Q: The target is a HigA family addiction module antidote protein from the Terrabacteria group, possibly a single domain of it, and the design is an 82-residue minibinder.

Target sequence: MSTERRLSPIHPGKILNEEFLVPMQVSQYRLAKEMGVDATRIHSIVKGKRAITAETALLLGRFFGNSPGFWMGLQSQYDLEVAQDRLSESYPIGTETDRSGWVQAG

Starting design: MKKYNFIYSKKSGRVILFEEKDGLTYPYEIEKENPSIEEVIEEAKKKGKIKKMIKNPFEIKNPSLEELKKDEYPLVIIQVEE

In silico complex, binder last:
């Protein structure tokens, strides 16, 4: 019997690099070439400096065979979690975020 | 409706589960030490119907079990619909 552990907010570029490129032994340069994009775009995404756009999600889906929605969904989930963390920091005393999205101040 | 992507690398021994729901994709690590590809396929079947399997994303689509068991398999993607 296996258990599942929800991961912390992870920029989709880290997921792209560590869970896809590294195991496949595909360089960022090779990926960019296959996608027909500039290598600096892939590098910026991997370093967490650039978001995955719809165009990039379509190209990644074409290359890896998973849906563009997979990649767009990673970006969207990351953005929500970062924003949620930022909102929790705005109310530091007695504050925690619950599943309803409300922050309780003590 | 939920869709799942199991990302398996035999070399690393890790399986990452990605749940797609309502336009968001949630990553989970499966806490199972060094699962075989057979075990990962069985876990995937518990989530729903396997719709597609990909070995090395642009090389082999819907590989046989024999192809999946080769030691040089760097990445397998198993796509499941609930």
């Amino acid at each position: 019997m296996s258990t599942e552990r929800r991961l912390s907010p992870i920029h989709p570029g880290k997921i792209l690099n560590e869970e896809f490129l590294v195991p496949m032994q595909v360089s960022q340069y090779r990926l960019a070439k296959e996608m027909g994009v500039d290598a600096t775009r892939i590098h910026s995404i991997v370093k967490g400096k650039r978001a995955i756009t719809a165009e990039t999600a379509l190209l990644l889906g074409r290359f890896f065979g998973n849906s563009p929605g997979f990649w767009m969904g990673l970006q969207s989930q990351y953005d929500l979690e970062v924003a949620q963390d930022r909102l929790s920091e705005s109310y530091p005393i007695g504050t925690e975020t619950d599943r309803s999205g409300w922050v309780q101040a003590g | 409706m939920k869709k799942y992507n199991f990302i398996y690398s035999k070399k690393s021994g890790r399986v990452i589960l990605f749940e797609e729901k309502d336009g968001l994709t949630y990553p989970y690590e499966i806490e199972k030490e060094n699962p075989s590809i057979e075990e990962v396929i069985e876990e995937a079947k518990k989530k729903g119907k396997i719709k597609k399997m990909i070995k090395n994303p642009f090389e082999i689509k819907n590989p046989s079990l024999e192809e999946l068991k080769k030691d040089e398999y760097p990445l397998v993607i198993i796509q499941v619909e609930e």

How does the binder sit?

A: Its third strand pairs with the target's N-terminal stretch through backbone hydrogen bonds to T3, R5 and L7. Binder F18, L24 and T25 rest against the helix running through target F70 to L80, while binder I7 and L75 meet target F20. These structures, like every binding change that follows, come from a computational model, not from measurement.

Q: With I16→K + E43→H, is the binder predicted to become less sticky toward the target?

A: No, stickier. In the binder's second strand, K16 keeps isoleucine's contact with target E19 and adds a salt bridge. In the first helix, H43 trades glutamate's hydrogen bond to target S2 for one to target E4. Both substitutions plausibly suit these acidic neighbours, though their shares cannot be separated. This mutant becomes the current lead.

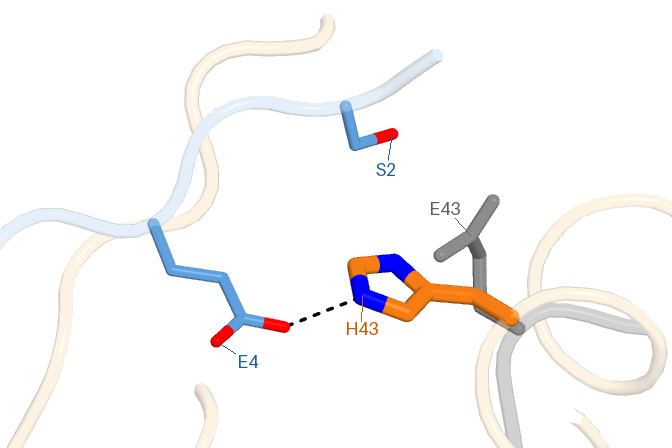
E43→H beside target S2 and E4, with the old side chain gray, the new one orange and target residues blue. Here and below, any dashes link polar atoms that lie close in one sampled model; the description keeps to bonds found in a majority of the models.

Q: Is K47→L + I54→L expected to bind less or more avidly than the current lead?

A: Less avidly. Binder K47, in the first helix, forms a salt bridge with target E4, whereas leucine finds no lasting partner. In the fourth strand, L54 meets target G65 just as isoleucine does. The missing charge pair is the likelier cause.

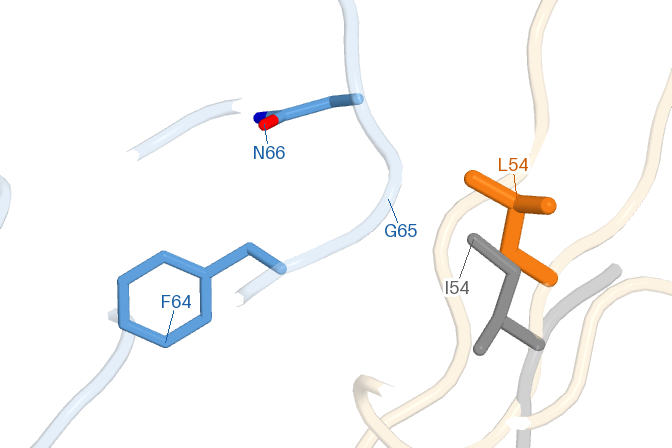
I54→L with target F64, G65 and N66.

Q: Classify K16→V + F18→Y as affinity-enhancing, affinity-reducing or neutral in the model.

A: Affinity-reducing. Valine only grazes target E19, and the salt bridge goes. Nearby in the second strand, Y18 keeps phenylalanine's contacts with target I15, F70 and L74, but brings a hydroxyl to a nonpolar patch. Either could hurt, and a new bridge from binder E29 to target R5 does not compensate.

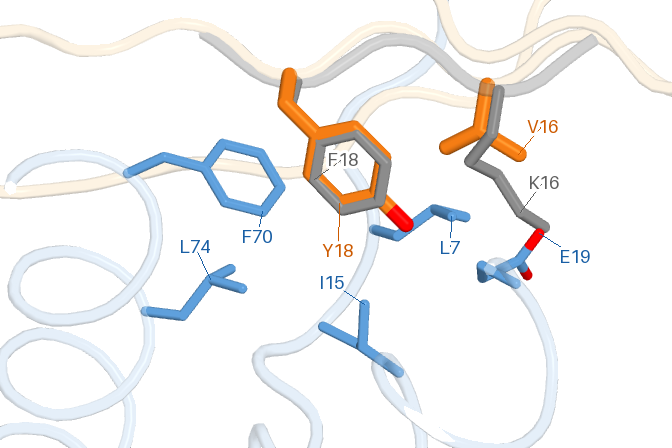
F18→Y and K16→V with target L7, I15, E19, F70 and L74.

Q: Does I7→E + I77→K make the binder less sticky in the prediction?

A: Yes, far less, and the model cannot place it reliably. In the current lead, I7 in the first strand lies against target F20, and I77 in the sixth brushes target F20 and F64. Charges are probably unwelcome beside those rings, and may also disturb the binder's fold.

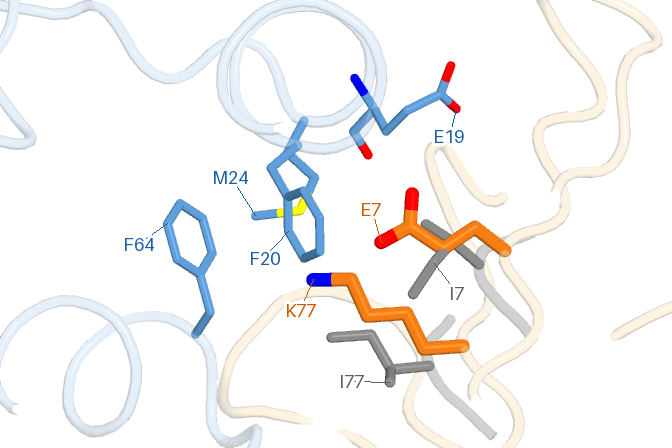
I7→E and I77→K with target E19, F20, M24 and F64.

Q: Should E29→A + E31→V bind less or more avidly, by the model's account?

A: Less avidly. Both positions, in the binder's third strand and the following loop, keep their backbone hydrogen bonds to target R5 and T3. However, valine cannot make E31's salt bridge to target R5, and the bridge from binder K16 to target E19 also lapses. Strand pairing seems to benefit from supporting charge pairs.

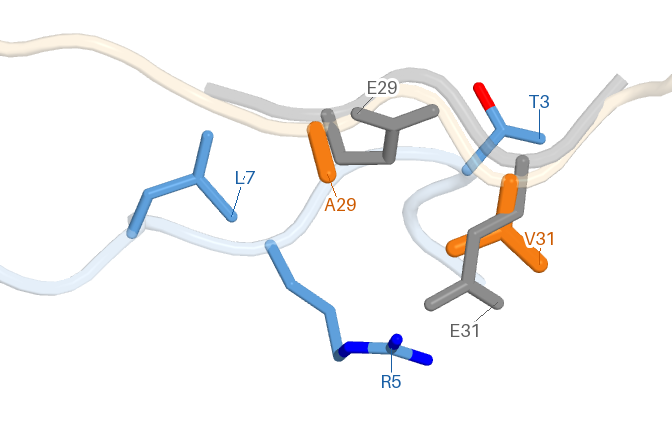
E29→A and E31→V with target T3, R5 and L7.

Q: How is K16→P + P74→S classified for predicted affinity?

A: Strongly affinity-reducing, with no dependable bound arrangement. Proline removes the charge that pairs with target E19 and lacks the backbone NH that a strand typically uses. Binder P74, in a loop, only skims target P23 and M24, although serine could loosen that loop.

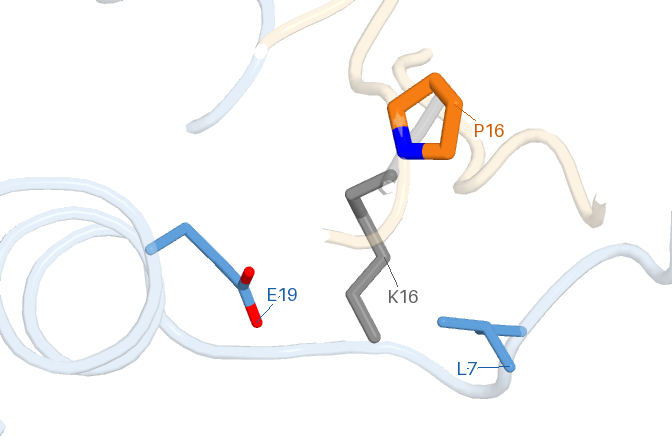
K16→P, laid onto the earlier design's pose, with target L7 and E19.

Q: With E29→K + I77→T, does predicted stickiness fall?

A: Yes, steeply, and the binder's position becomes uncertain. Binder E29 pairs through its backbone with target R5 and touches target L7, so a lysine there might be repelled by the arginine. Threonine at binder 77 offers less nonpolar surface near target F20 and F64. Neither explanation is tested alone.

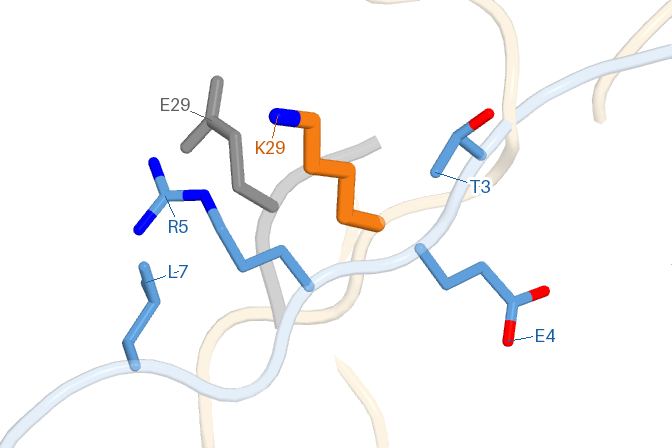
E29→K, laid onto the earlier design's pose, with target T3, E4, R5 and L7.

Q: Is L24→W + F58→M modelled as binding less or more avidly than the current lead?

A: Less avidly. W24, in the binder's third strand, meets target S76, Q77 and L80, as leucine does. M58, in a loop, keeps phenylalanine's contact with target F63. The partners are unchanged, so they do not explain the decline.

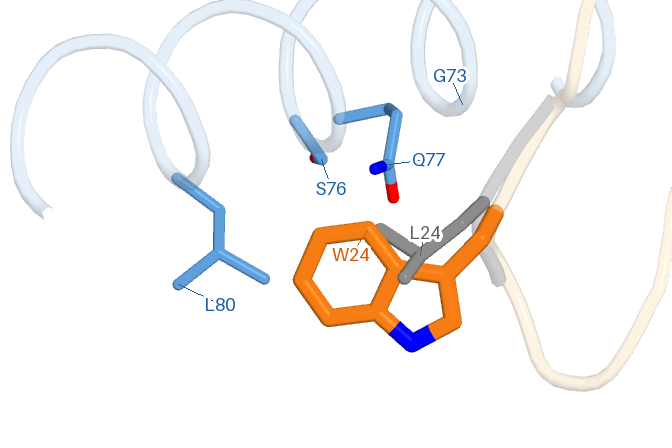
L24→W with target G73, S76, Q77 and L80.

Q: Is E20→M + P57→A computed to be affinity-enhancing, affinity-reducing or neutral?

A: About neutral. In the binder's second strand, methionine lies against target F70 much as glutamate does. In a loop, A57 keeps proline's contact with target F64 but loses target M24, and binder L75 slips off target P23. Those contacts may matter little, or methionine may offset their loss. The current lead stays.

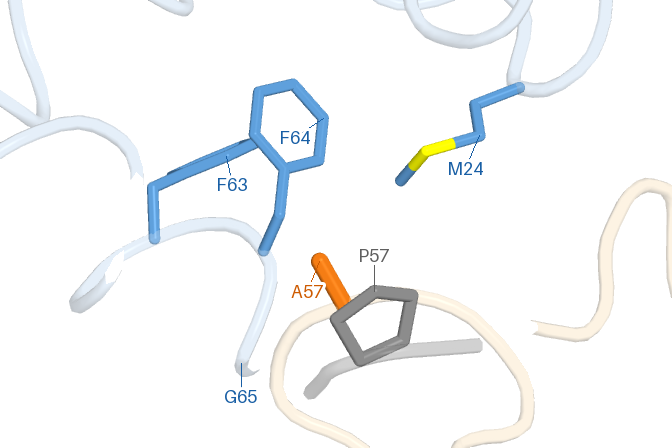
P57→A with target M24, F63, F64 and G65.

Q: Is the binder expected to be less sticky with F18→W + L75→F?

A: Yes, less sticky. W18 retains target I15, F70 and L74 and also reaches target E19. F75, in the binder's sixth strand, keeps target P23 and M24 but loses leucine's contact with target F20. Binder E31 also loses its salt bridge to target R5. The bigger rings may fit less neatly.

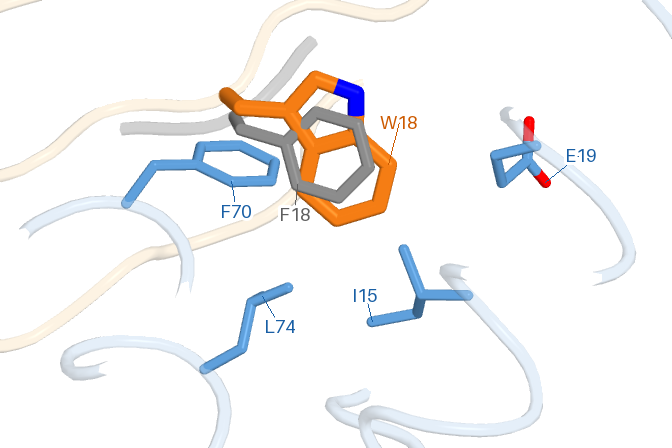
F18→W with target I15, E19, F70 and L74.

Q: Does the model have E20→D + Y28→W binding less or more avidly?

A: Far less avidly, without a trustworthy placement. Aspartate may be too short to cover target F70 as binder E20 does. Binder Y28, in the third strand, lies along target E4, R5 and R6, where tryptophan might crowd the paired strands.

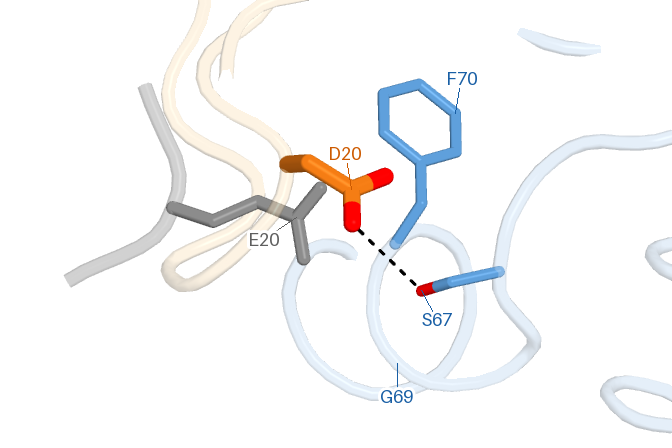
E20→D, laid onto the modelled interface beside target S67, G69 and F70.

Q: Classify the predicted effect of K16→Y + L24→V on affinity.

A: Strongly affinity-reducing. Y16 touches target L7 and E19 but cannot form lysine's salt bridge. The shorter V24 keeps target Q77 while losing S76 and L80. Both losses probably count, and they outweigh a new bridge from binder E29 to target R5.

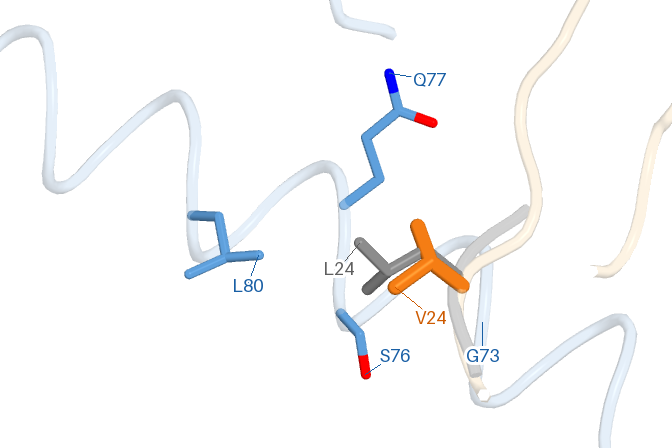
L24→V with target G73, S76, Q77 and L80.

Q: Does T25→I + E29→L leave the modelled binder less sticky?

A: Yes, much less. In the binder's third strand, I25 keeps threonine's contacts with target F70, G73 and L74, but has no hydroxyl to hydrogen-bond to the F70 backbone. L29 preserves glutamate's contacts with target R5 and L7. Other contacts shift, with binder I7 gaining target F70 and binder E20 losing it. The missing hydroxyl is a plausible cause.

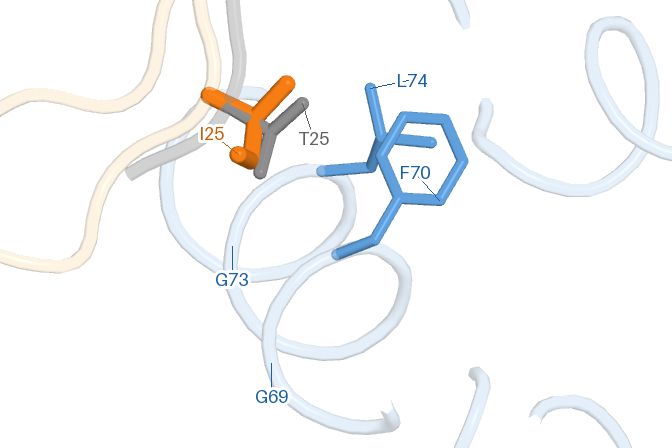
T25→I with target G69, F70, G73 and L74.

Q: Is S12→Y + Q79→E predicted to bind less or more avidly than the current lead?

A: More avidly. Binder S12, in a loop, has no lasting partner, whereas tyrosine reaches target V22 and P23. In the sixth strand, Q79 only brushes the target's G65 to S67 loop, while glutamate settles against N66 and hydrogen-bonds to the S67 backbone. Binder Y28 also gains a hydrogen bond to target R6, though binder P57 loses target M24. Either substitution could supply the gain. Both are carried forward, making this the current lead.

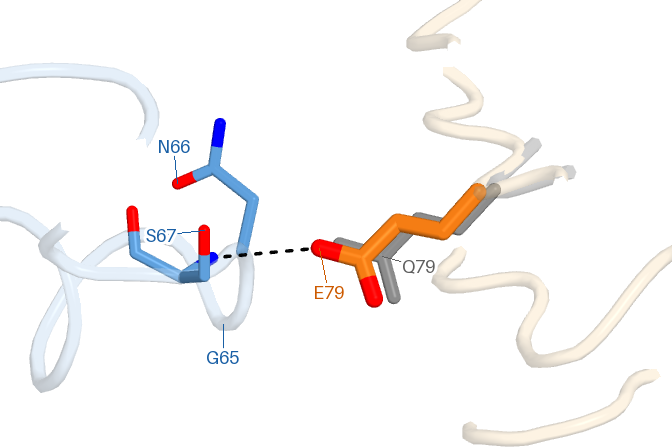
Q79→E with target G65, N66 and S67.

Q: Which class of computed affinity change does K32→Q + I77→F fall into?

A: Affinity-reducing. In a binder loop, Q32 rests against target S2, which lysine only grazes. F77 meets target N66 instead of isoleucine's partner, F20. Binder E79 loses its hold on target N66 and S67, perhaps displaced by the ring, and binder E20 loses the hydrogen bond it makes to the target F70 backbone in the current lead.

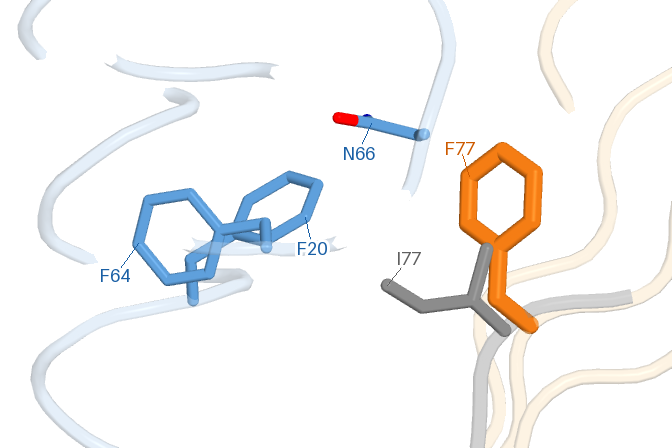
I77→F with target F20, F64 and N66.

Q: With N5→K + S9→A, is the binder predicted to lose stickiness?

A: Yes, a great deal, and no convincing complex emerges. Both sit in the binder's first strand, where N5 lies against target F70 and S9 just reaches target P23. A long, charged lysine may fit poorly beside F70, though alanine cannot be ruled out as a cause.

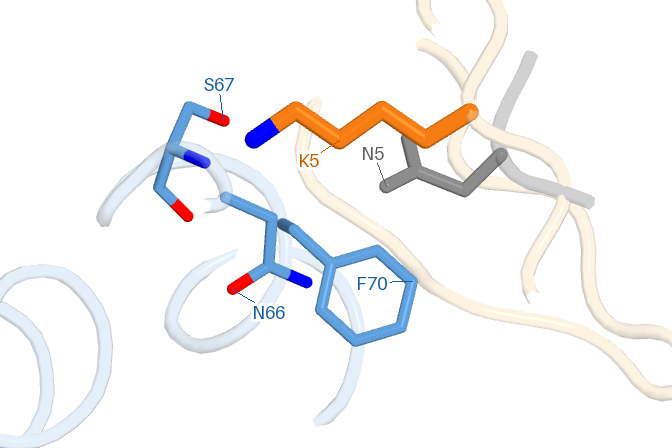
N5→K, laid onto the earlier design's pose, with target N66, S67 and F70.

Q: Is F18→T + E20→L expected to bind less or more avidly?

A: Far less avidly, and the model cannot settle where it sits. Threonine removes the ring covering target I15, F70 and L74. Leucine cannot make E20's hydrogen bond to the target F70 backbone, but neither can the methionine tolerated there in an earlier lead, so the lost ring is the stronger suspect.

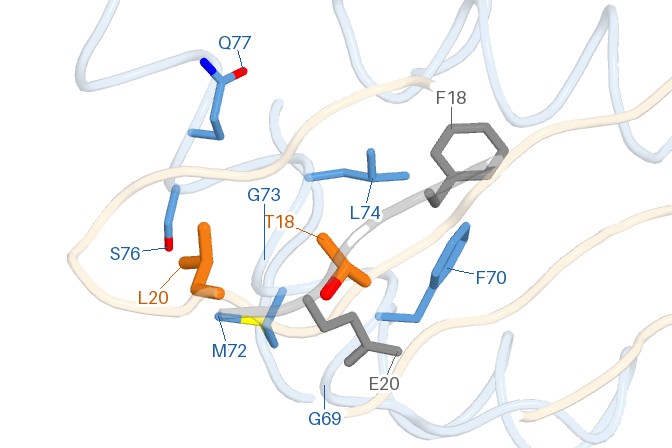
F18→T and E20→L, laid onto the earlier design's pose, with target G69, F70, M72, G73, L74, S76 and Q77.

Q: Classify E20→Q + T25→M by its predicted effect on affinity.

A: Affinity-reducing. Q20 leaves target F70 and only skims G69. M25 keeps threonine's contacts with target F70, G73 and L74, but both positions lose their hydrogen bonds to the F70 backbone. As with isoleucine at binder 25, nonpolar contact seems a poor replacement for the hydroxyl.

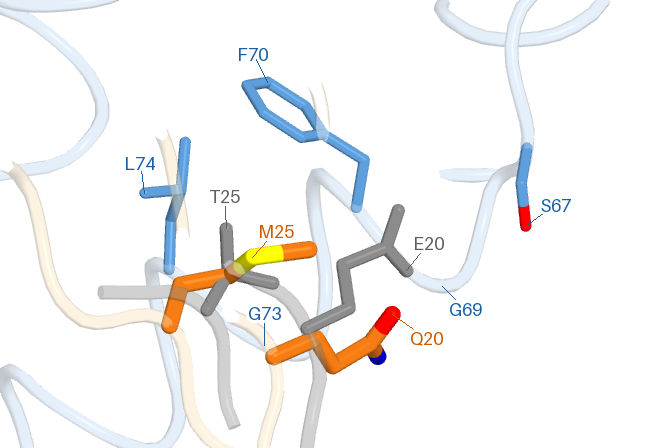
T25→M and E20→Q with target S67, G69, F70, G73 and L74.

Q: Which design comes out best overall?

A: The one carrying S12→Y + I16→K + E43→H + Q79→E. It is predicted to bind far better than the start, with a confidently modelled interface.

Final design: MKKYNFIYSKKYGRVKLFEEKDGLTYPYEIEKENPSIEEVIEHAKKKGKIKKMIKNPFEIKNPSLEELKKDEYPLVIIEVEE

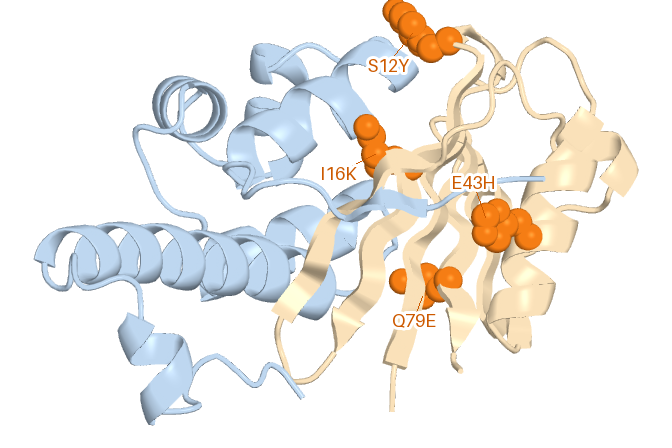
The whole final complex, with the target pale blue, the binder pale orange and side chains that differ from the start as orange spheres.

Q: What does this target want from a binder?

A: The predictions favor a nonpolar centre with close-fitting side chains: binder F18 against target I15, F70 and L74, L24 reaching target L80, and I7, L75 and I77 against target F20. Beside it, they favor a small hydroxyl-bearing residue at binder 25 to bond to the target F70 backbone, and a third strand paired with the target's N-terminal stretch.

Around that centre, they favor complementary polar groups: binder K16 for target E19, H43 and K47 for target E4, and E31 for target R5. Binder Y12 over target V22 and P23, together with E79 at the target S67 backbone, extends the edges.

They disfavor charges beside target F20, proline in the second strand, lost salt bridges, and either larger or smaller residues at binder 18 and 24. Because the substitutions come in pairs, each preference for a single position remains an inference.